# Editing a minibinder against a Brix domain protein

The target is a probable Brix domain-containing ribosomal biogenesis protein from Methanobrevibacter.

Target sequence: MLISTSRKPSQKTRKFCKNLAHATGSISVNRGKMNMRELLIKALEVEEYNLAIVNEIKGNPSRISFYSNKGKLLLTLIIGASEEKEKMNIAPSQLKIVSEVKELNILSEILDMDLVDNAESNYILISEDEDSLANINFINKFGDMNNFKINVKKILEVSND

Starting binder sequence: QLTLEEQREEAREEFQEDVRSERKIYREEMKGADGESRKEIREQYRVFLHMIEEEFEDQFQALKEEEEEEEN

This is the structural model for those sequences.
């Protein structure tokens, strides 16, 4: 997956994108002045199949929109900012997804990761939350939870037209 | 530093520039196109315009939500 931002992102948003890329085995690129066509071409040039765009509110990463390699919007998430990672210790090519929130199971397809019922280590945990739709946590190769976390507040409806 | 209104105006200007850029590409590609190529060029034009519109909507909605929070 290629990850980028809206234009003129904050340092917090740039760091979120780097953390997300590292955790998922994706590539993060600076937006610069590129438009959506140029970003999709860039994704194809680096052999990435999907594009993710992170938007911000008041300098905080607040939305992630996922697009296919043909420019179709697949998913938009309203999110909360996460803690800074120190060490990932994740093998992204072997990541699996354990999900309690079926509305987010599409991330298995978007990230090209197997959705499994249970895992001991090296997986993404999508869990229910009392105050929001979900938390997305990253469990490293040793079974420890990474400080990098994504709180999902809402899924926005996707137009299929 | 930009005000919220100035940020909305900048987002609209970026959107308009992106639309103009896609329209220019569309016109250039259509000049030499046959019937089947024209259909594909038109479909690609629709796809990229939709992506540009979705990005603008996300930016504009985010700024609108920020404005409502400041008013409360």
């Amino acid at each position: 997956m290629l990850i980028s931002t809206s234009r003129k992102p904050s340092q917090k948003t740039r760091k979120f994108c780097k953390n997300l890329a590292h955790a998922t085995g994706s590539i993060s690129v600076n937006r610069g002045k590129m438009n959506m066509r140029e970003l999709l071409i860039k994704a194809l040039e680096v052999e990435e199949y999907n594009l993710a765009i992170v938007n911000e509110i008041k300098g905080n990463p607040s939305r992630i929109s996922f697009y296919s390699n043909k420019g179709k919007l697949l998913l938009t998430l309203i999110i909360g900012a996460s803690e800074e990672k120190e060490k990932m210790n994740i093998a992204p090519s072997q990541l699996k997804i354990v999900s309690e929130v079926k509305e987010l199971n599409i991330l298995s397809e978007i990230l090209d990761m197997d959705l499994v019922d249970n895992a001991e280590s090296n997986y993404i945990l999508i869990s229910e939350d009392e105050d929001s739709l979900a938390n997305i946590n990253f469990i490293n190769k040793f079974g420890d939870m990474n400080n990098f976390k994504i709180n999902v507040k809402k899924i926005l409806e996707v137009s299929n037209d | 530093q930009l005000t919220l209104e100035e940020q909305r105006e900048e987002a609209r200007e970026e959107f308009q520039e992106d639309v103009r850029s896609e329209r220019k590409i569309y016109r250039e590609e259509m000049k030499g196109a046959d019937g089947e190529s024209r259909k594909e060029i038109r479909e690609q034009y629709r796809v990229f315009l939709h992506m540009i519109e979705e990005e603008f909507e996300d930016q504009f909605q985010a700024l609108k939500e920020e404005e409502e929070e400041e008013e409360n």

Every structure and binding effect described here is a computed prediction, not a measurement.

## The second helix

Does editing the binder's glutamate 14 to lysine and glutamate 66 to aspartate improve binding?

No, predicted binding is worse. The edits reverse a charge on the first helix and shorten a side chain on the second. Neither design can be placed reliably on the target, so contacts offer no explanation. The starting design remains the parent, the best design so far and the basis of the next mutant.

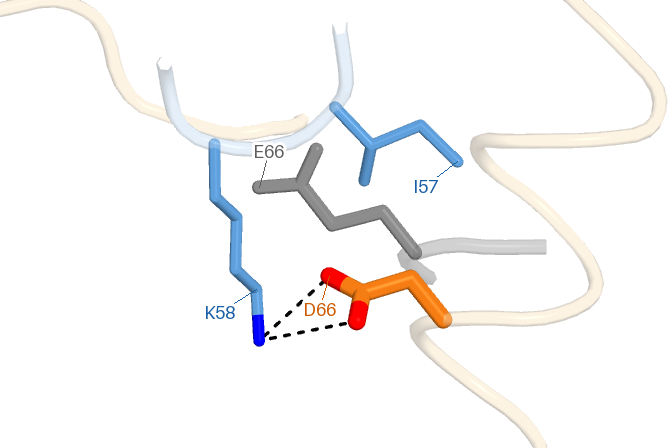
Binder glutamate 66 to aspartate, with the old side chain in gray, the new one in orange, and target Ile57 and Lys58 in blue. Only one of the repeated predictions is pictured each time, with dashes for its possible hydrogen bonds; the description keeps to bonds found in a majority of the models.

If glutamate 54 to valine were the only difference from the parent, would binding stay the same?

No, it is predicted to increase greatly. The binder now takes a defined position, with Val54 on its second helix lightly touching target Ser65, Tyr67 and Leu73. This partly hydrophobic patch probably accepts a small nonpolar group more readily than a carboxylate, which is costly to remove from water. This mutant becomes the parent.

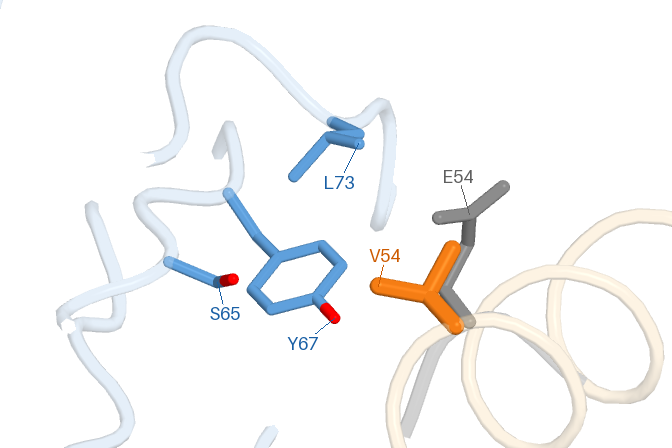
Binder glutamate 54 to valine, with target Ser65, Tyr67 and Leu73.

What would you expect from glutamate 22 to glutamine plus aspartate 58 to glycine?

Predicted binding hardly changes, and the parent stays. Binder Glu22 loses its salt bridge to target Arg37, while binder Asp58 gives up a bridge to target Arg63 and a backbone hydrogen bond to target Asn55. New contacts from the first helix to target Lys58 and Arg7 may compensate.

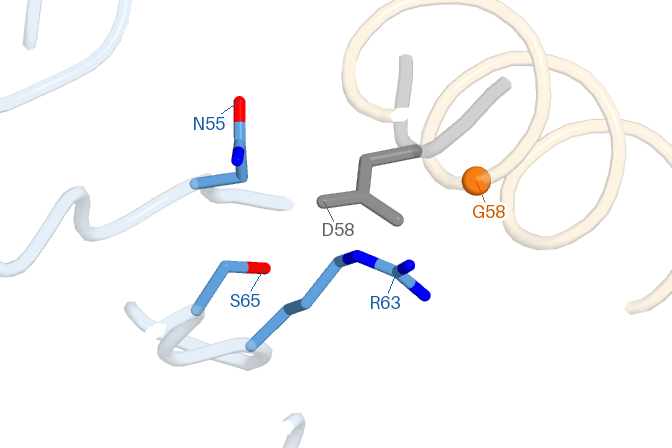
Binder aspartate 58 to glycine, with target Asn55, Arg63 and Ser65.

How would methionine 51 to glutamine, with glutamine 59 to glutamate, change the binder's engagement?

Modelled engagement weakens sharply. In the parent, Met51 rests against target Met36, Tyr67 and Gly71, while binder Gln59 only grazes target Ser6 and Asn55. The mutant has no dependable placement. Making a hydrophobic contact polar is a plausible cause, though the added charge may also matter.

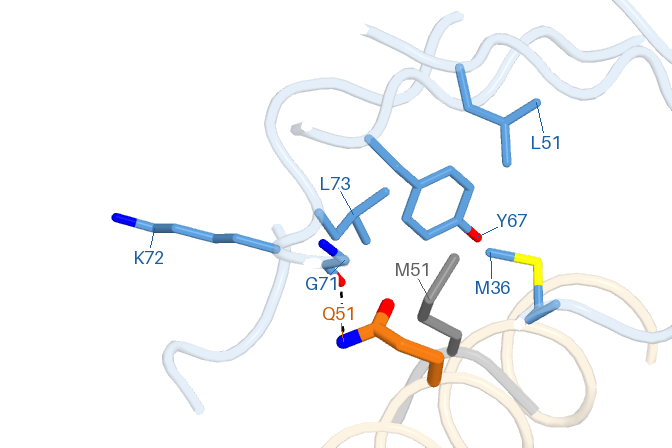
Binder methionine 51 to glutamine, with target Met36, Tyr67, Gly71 and Leu73.

Is it true that glutamate 65 to arginine would impair recognition of the target?

True, predicted recognition suffers. Binder Glu65, late in the second helix, brushes target Ile57 and Arg63, and arginine keeps only the touch on Ile57. A positive side chain is probably less welcome near the target's Arg63.

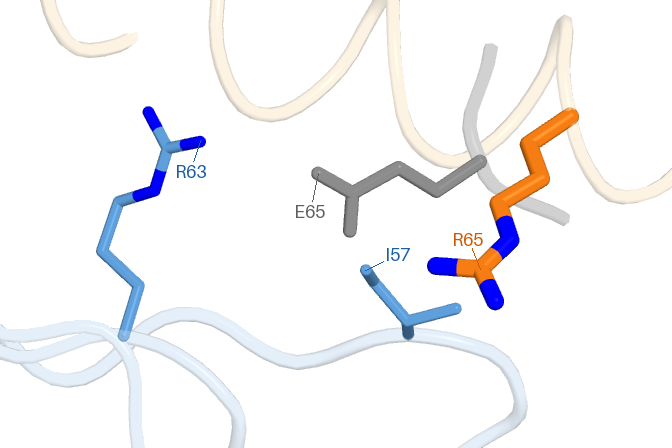
Binder glutamate 65 to arginine, with target Ile57 and Arg63.

Is binding preserved when glutamine 59 to histidine accompanies glutamate 65 to arginine?

No, computed binding is reduced. Binder His59 loses glutamine's faint contacts, and binder Arg65 lies close to the like charge of target Arg63. Since the arginine edit is unfavorable alone, histidine need not be responsible.

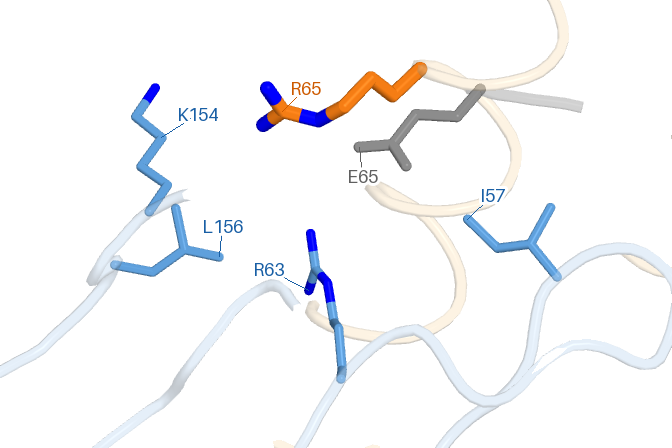
Binder glutamate 65 to arginine, with target Ile57, Arg63, Lys154 and Leu156.

## Around the target's Arg37, Lys8 and Arg31

Does glutamate 22 to lysine improve binding?

No, predicted binding is far worse. Glu22, on the binder's first helix, forms a salt bridge with target Arg37. Lysine presumably turns that attraction into repulsion, and the binder no longer docks convincingly.

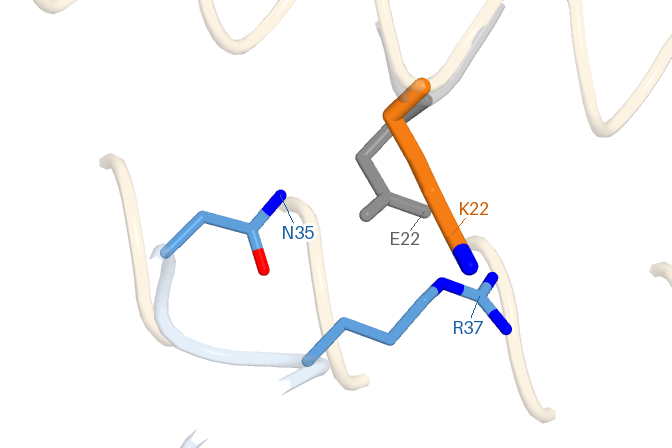
Binder glutamate 22 to lysine, laid onto the parent's pose, with target Asn35 and Arg37.

If glutamate 10 to tyrosine were the only edit, would binding stay the same?

Yes, it is predicted to stay about level. Binder Glu10 pairs with the charge of target Lys8, whereas tyrosine lies against that lysine, and binder Glu14 gains contact with target Arg7. This salt bridge appears replaceable, but the edit is not carried forward.

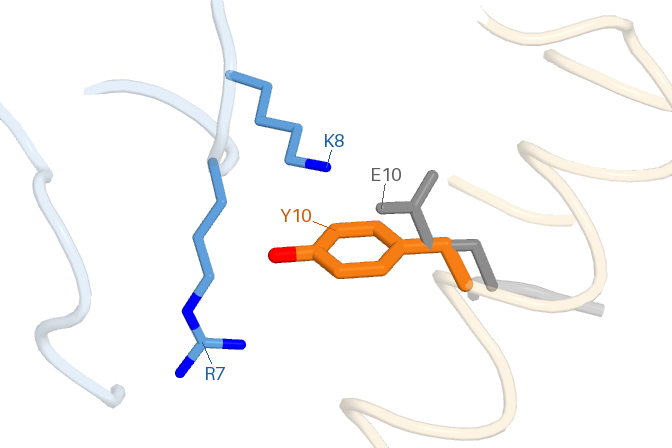
Binder glutamate 10 to tyrosine, with target Arg7 and Lys8.

What, if anything, would glutamate 22 to tryptophan and alanine 62 to phenylalanine do to binding?

They are expected to weaken it greatly, and no clear binding position remains. Tryptophan cannot form the bridge to target Arg37, and phenylalanine may crowd the spot where binder Ala62 meets target Ile57. Either edit could be responsible.

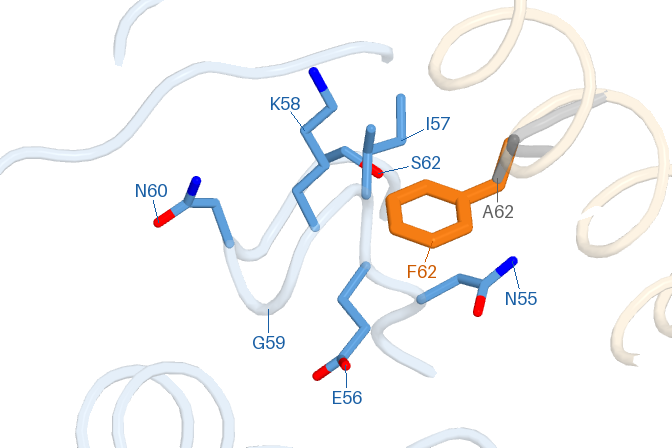
Binder alanine 62 to phenylalanine, laid onto the parent's pose, with target Asn55, Ile57, Lys58 and Ser62.

How would glutamate 10 to glutamine plus glutamate 55 to methionine change engagement?

Computed engagement falls steeply, leaving the binder's placement uncertain. The parent's Glu10 bridges to target Lys8, while its Glu55 bridges to target Arg31 and leans on target Met36. Because binder position 10 tolerates tyrosine, losing Glu55 is the likelier cause, although that edit is not tested alone.

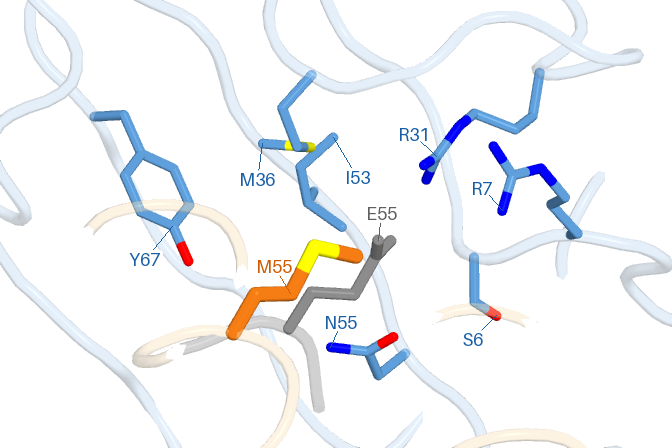
Binder glutamate 55 to methionine, with target Arg31, Met36, Asn55 and Tyr67.

## The target's strands and their surroundings

Is it true that aspartate 58 to alanine, with glutamine 61 to leucine, would impair recognition?

Not true; predicted recognition improves. Binder Ala58 sits against target Asn55 and Arg63 without aspartate's salt bridge, and binder Leu61 touches that arginine more lightly than glutamine does. Elsewhere, binder Met51 reaches target Leu40, and binder Glu66 hydrogen-bonds to the backbone of target Lys58. A better overall fit may outweigh the lost bridge. Both edits pass into the new parent, their separate effects unknown.

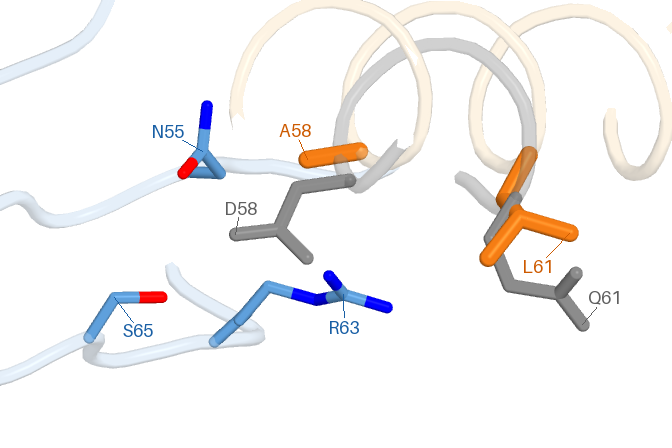
Binder aspartate 58 to alanine and glutamine 61 to leucine, with target Asn55, Arg63 and Ser65.

Is binding preserved in the valine 47 to glutamate mutant?

No, modelled binding drops. Binder Val47 nestles against Gly71 in a target loop, whereas glutamate only skims target Lys70, Gly71 and Lys72. It forms no salt bridge with either lysine, so nothing seems to repay the lost packing.

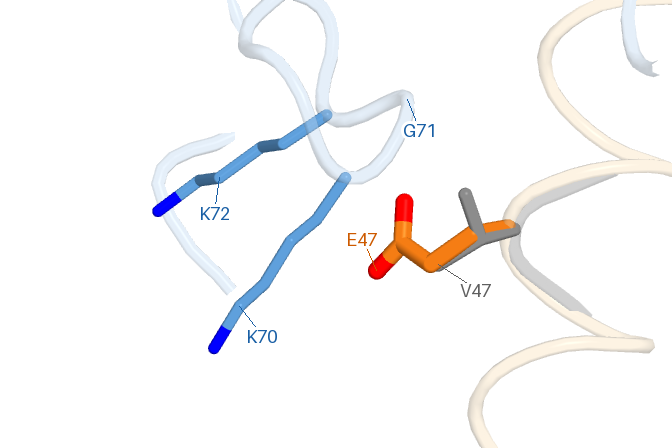
Binder valine 47 to glutamate, with target Lys70, Gly71 and Lys72.

Does glutamate 22 to glutamine, with glutamate 69 to methionine, improve binding?

No, the prediction is worse. Binder Gln22 still touches target Arg37 but cannot pair with its charge, and binder Met69 loses glutamate's bridge to target Lys58. A new bridge from binder Glu29 to target Arg37 apparently does not make up the difference.

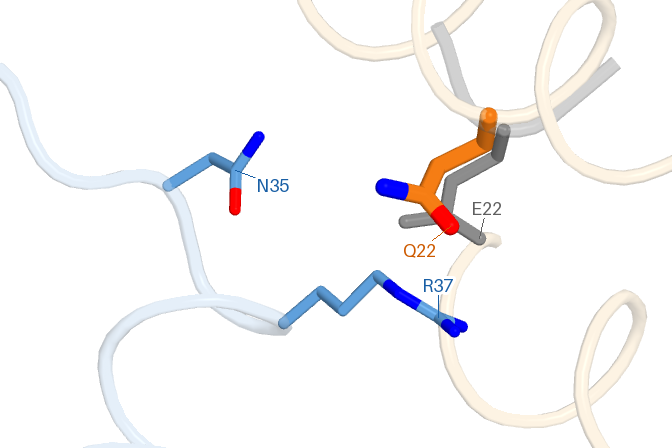
Binder glutamate 22 to glutamine, with target Asn35 and Arg37.

If phenylalanine 48 to tyrosine and glutamate 55 to isoleucine were the only differences from the parent, would binding stay the same?

No, it is predicted to decrease greatly, with no trustworthy arrangement of the complex. Tyrosine adds a hydroxyl where binder Phe48 meets target Met36, Arg37 and Leu40, and isoleucine removes the bridge to target Arg31. Suspicion again falls on losing binder Glu55, but again a second edit clouds the answer.

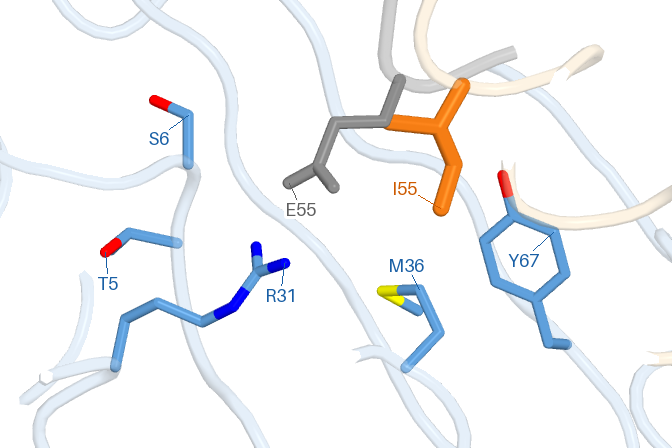
Binder glutamate 55 to isoleucine, with target Arg31, Met36 and Tyr67.

What would you expect isoleucine 25 to methionine and alanine 58 to arginine to do?

Little changes in predicted strength, so the parent stays. Binder Met25 has less contact with target Arg37 than isoleucine does. The binder shifts, and its Arg58 trades alanine's contacts with target Asn55 and Arg63 for a hydrogen bond to target Thr76 and packing against target Leu156. Gains and losses seem to cancel.

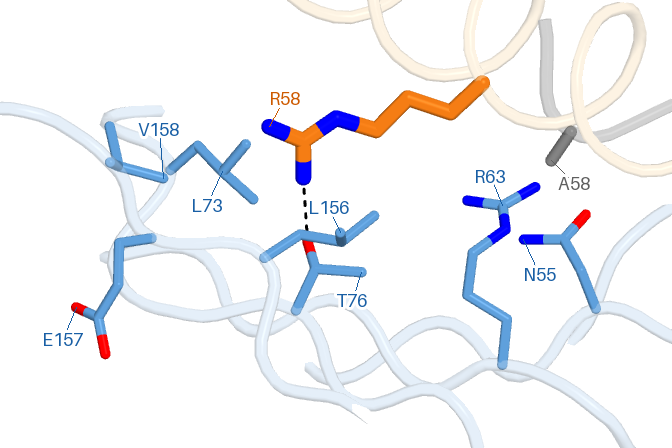
Binder alanine 58 to arginine, with target Asn55, Arg63, Thr76 and Leu156.

How would histidine 50 to methionine plus valine 54 to lysine change engagement?

Modelled engagement weakens. Binder Met50 loses histidine's contact with target Leu73. Binder Lys54 lies against that leucine but gives up valine's light contacts with target Arg63, Ser65 and Tyr67. Together with the starting glutamate, this suggests that binder position 54 disfavors either charge, though the methionine may contribute.

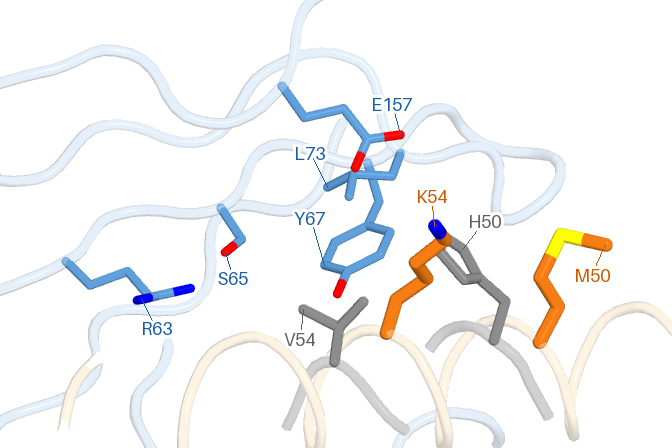
Binder valine 54 to lysine and histidine 50 to methionine, with target Arg63, Ser65, Tyr67 and Leu73.

Is it true that valine 54 to proline would impair recognition?

True, and the predicted loss is large. Proline makes no lasting contact with the patch that valine touches. The binder shifts, parting its Val47 from target Gly71 and its Glu55 from target Arg31 and Met36. Lacking a backbone amide hydrogen, proline probably distorts the second helix.

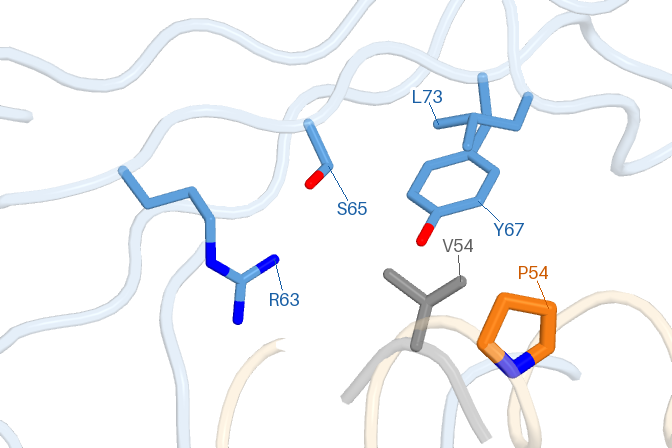
Binder valine 54 to proline, with target Arg63, Ser65, Tyr67 and Leu73.

## Around the target's Ile57

Is binding preserved with alanine 62 to leucine and glutamate 65 to tyrosine?

It is preserved and, in the prediction, greatly improved. Both original side chains rest on target Ile57. In a shifted pose, binder Leu62 contacts target Ile57, Ser62, Arg63 and Ile78, while binder Tyr65 lies against target Ile78, Lys153 and Lys154. The larger side chains probably bury more nonpolar surface, including the lysines' hydrocarbon stems, though neither edit can take sole credit.

Binder Val54 also settles onto target Tyr67, and binder Glu55 gains a hydrogen bond to that tyrosine and a salt bridge to target Arg63. The binder's Glu10, Val47 and Met51 lose their respective contacts with target Lys8, Gly71 and Leu40. This mutant becomes the parent.

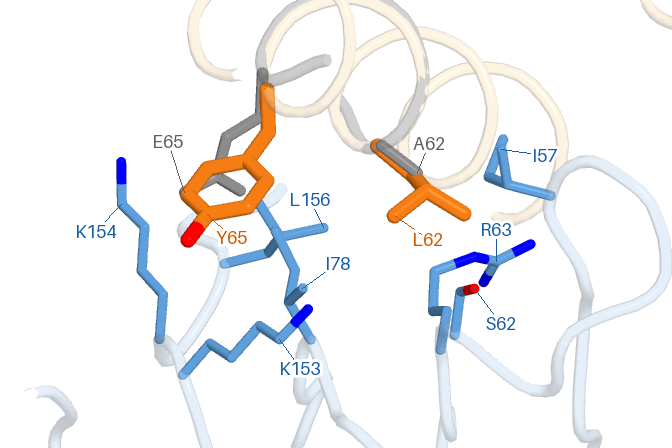
Binder alanine 62 to leucine and glutamate 65 to tyrosine, with the old binder laid onto the new pose beside target Ile57, Arg63, Ile78, Lys153 and Lys154.

Does isoleucine 52 to methionine, with leucine 62 to methionine, improve binding?

No, computed binding is much worse. Binder position 52 only grazes target Met36 either way, but binder Met62 keeps just target Ile57 from leucine's partners. The pose shifts, restoring some older contacts and undoing the recent gains of binder Val54 and Glu55. Leucine's branched shape may be what holds the better arrangement, although the edits are not separated.

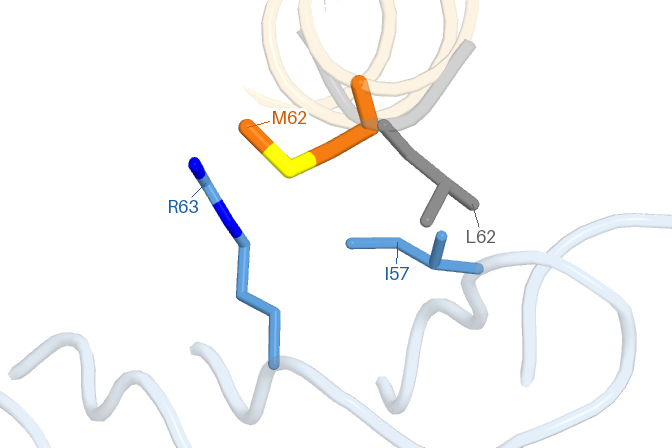
Binder leucine 62 to methionine, with the old binder laid onto the new pose beside target Ile57 and Arg63.

## The whole interface

The best design carries glutamate 54 to valine, aspartate 58 to alanine, glutamine 61 to leucine, alanine 62 to leucine and glutamate 65 to tyrosine. Its interface is modelled with confidence, and it is predicted to bind far better than the start.

Final binder sequence: QLTLEEQREEAREEFQEDVRSERKIYREEMKGADGESRKEIREQYRVFLHMIEVEFEAQFLLLKYEEEEEEN

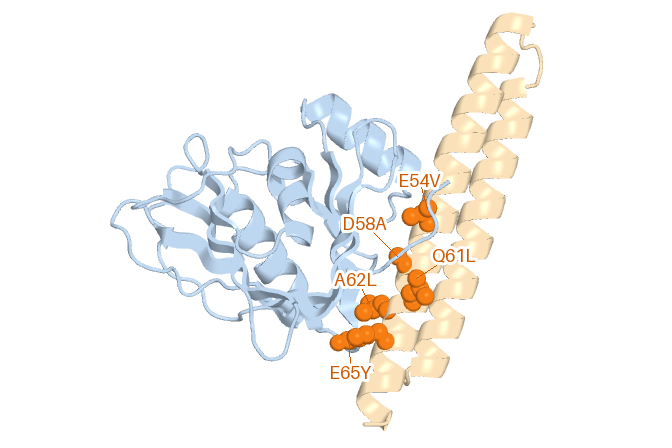
The final complex, with the target in pale blue, the binder in pale orange, and side chains that differ from the start as orange spheres.

The predictions favor a helix that lays a largely nonpolar face across the target. Binder Phe48 and Met51 cover the region of target Met36, Leu40 and Tyr67, and a small hydrophobic residue at binder position 54 suits target Tyr67 and Leu73. Leucine at binder position 62, paired with tyrosine at 65, extends this face over target Ile57 and Ile78. Binder Ala58 and Leu61 are favored together, although position 58 appears tolerant.

They also favor acidic side chains facing the target's arginines. Binder Glu22 pairs with target Arg37, binder Glu55 with target Arg63, and binder Glu14 and Asp18 with target Arg7.

In the binder, single edits argue against glutamate or proline at 54, lysine at 22, arginine at 65 and, in the earlier pose, glutamate at 47. Paired edits warn, less certainly, against making Met51 polar, replacing Glu55 with a nonpolar residue, putting lysine at 54, or assuming that any large hydrophobic side chain will serve at 62.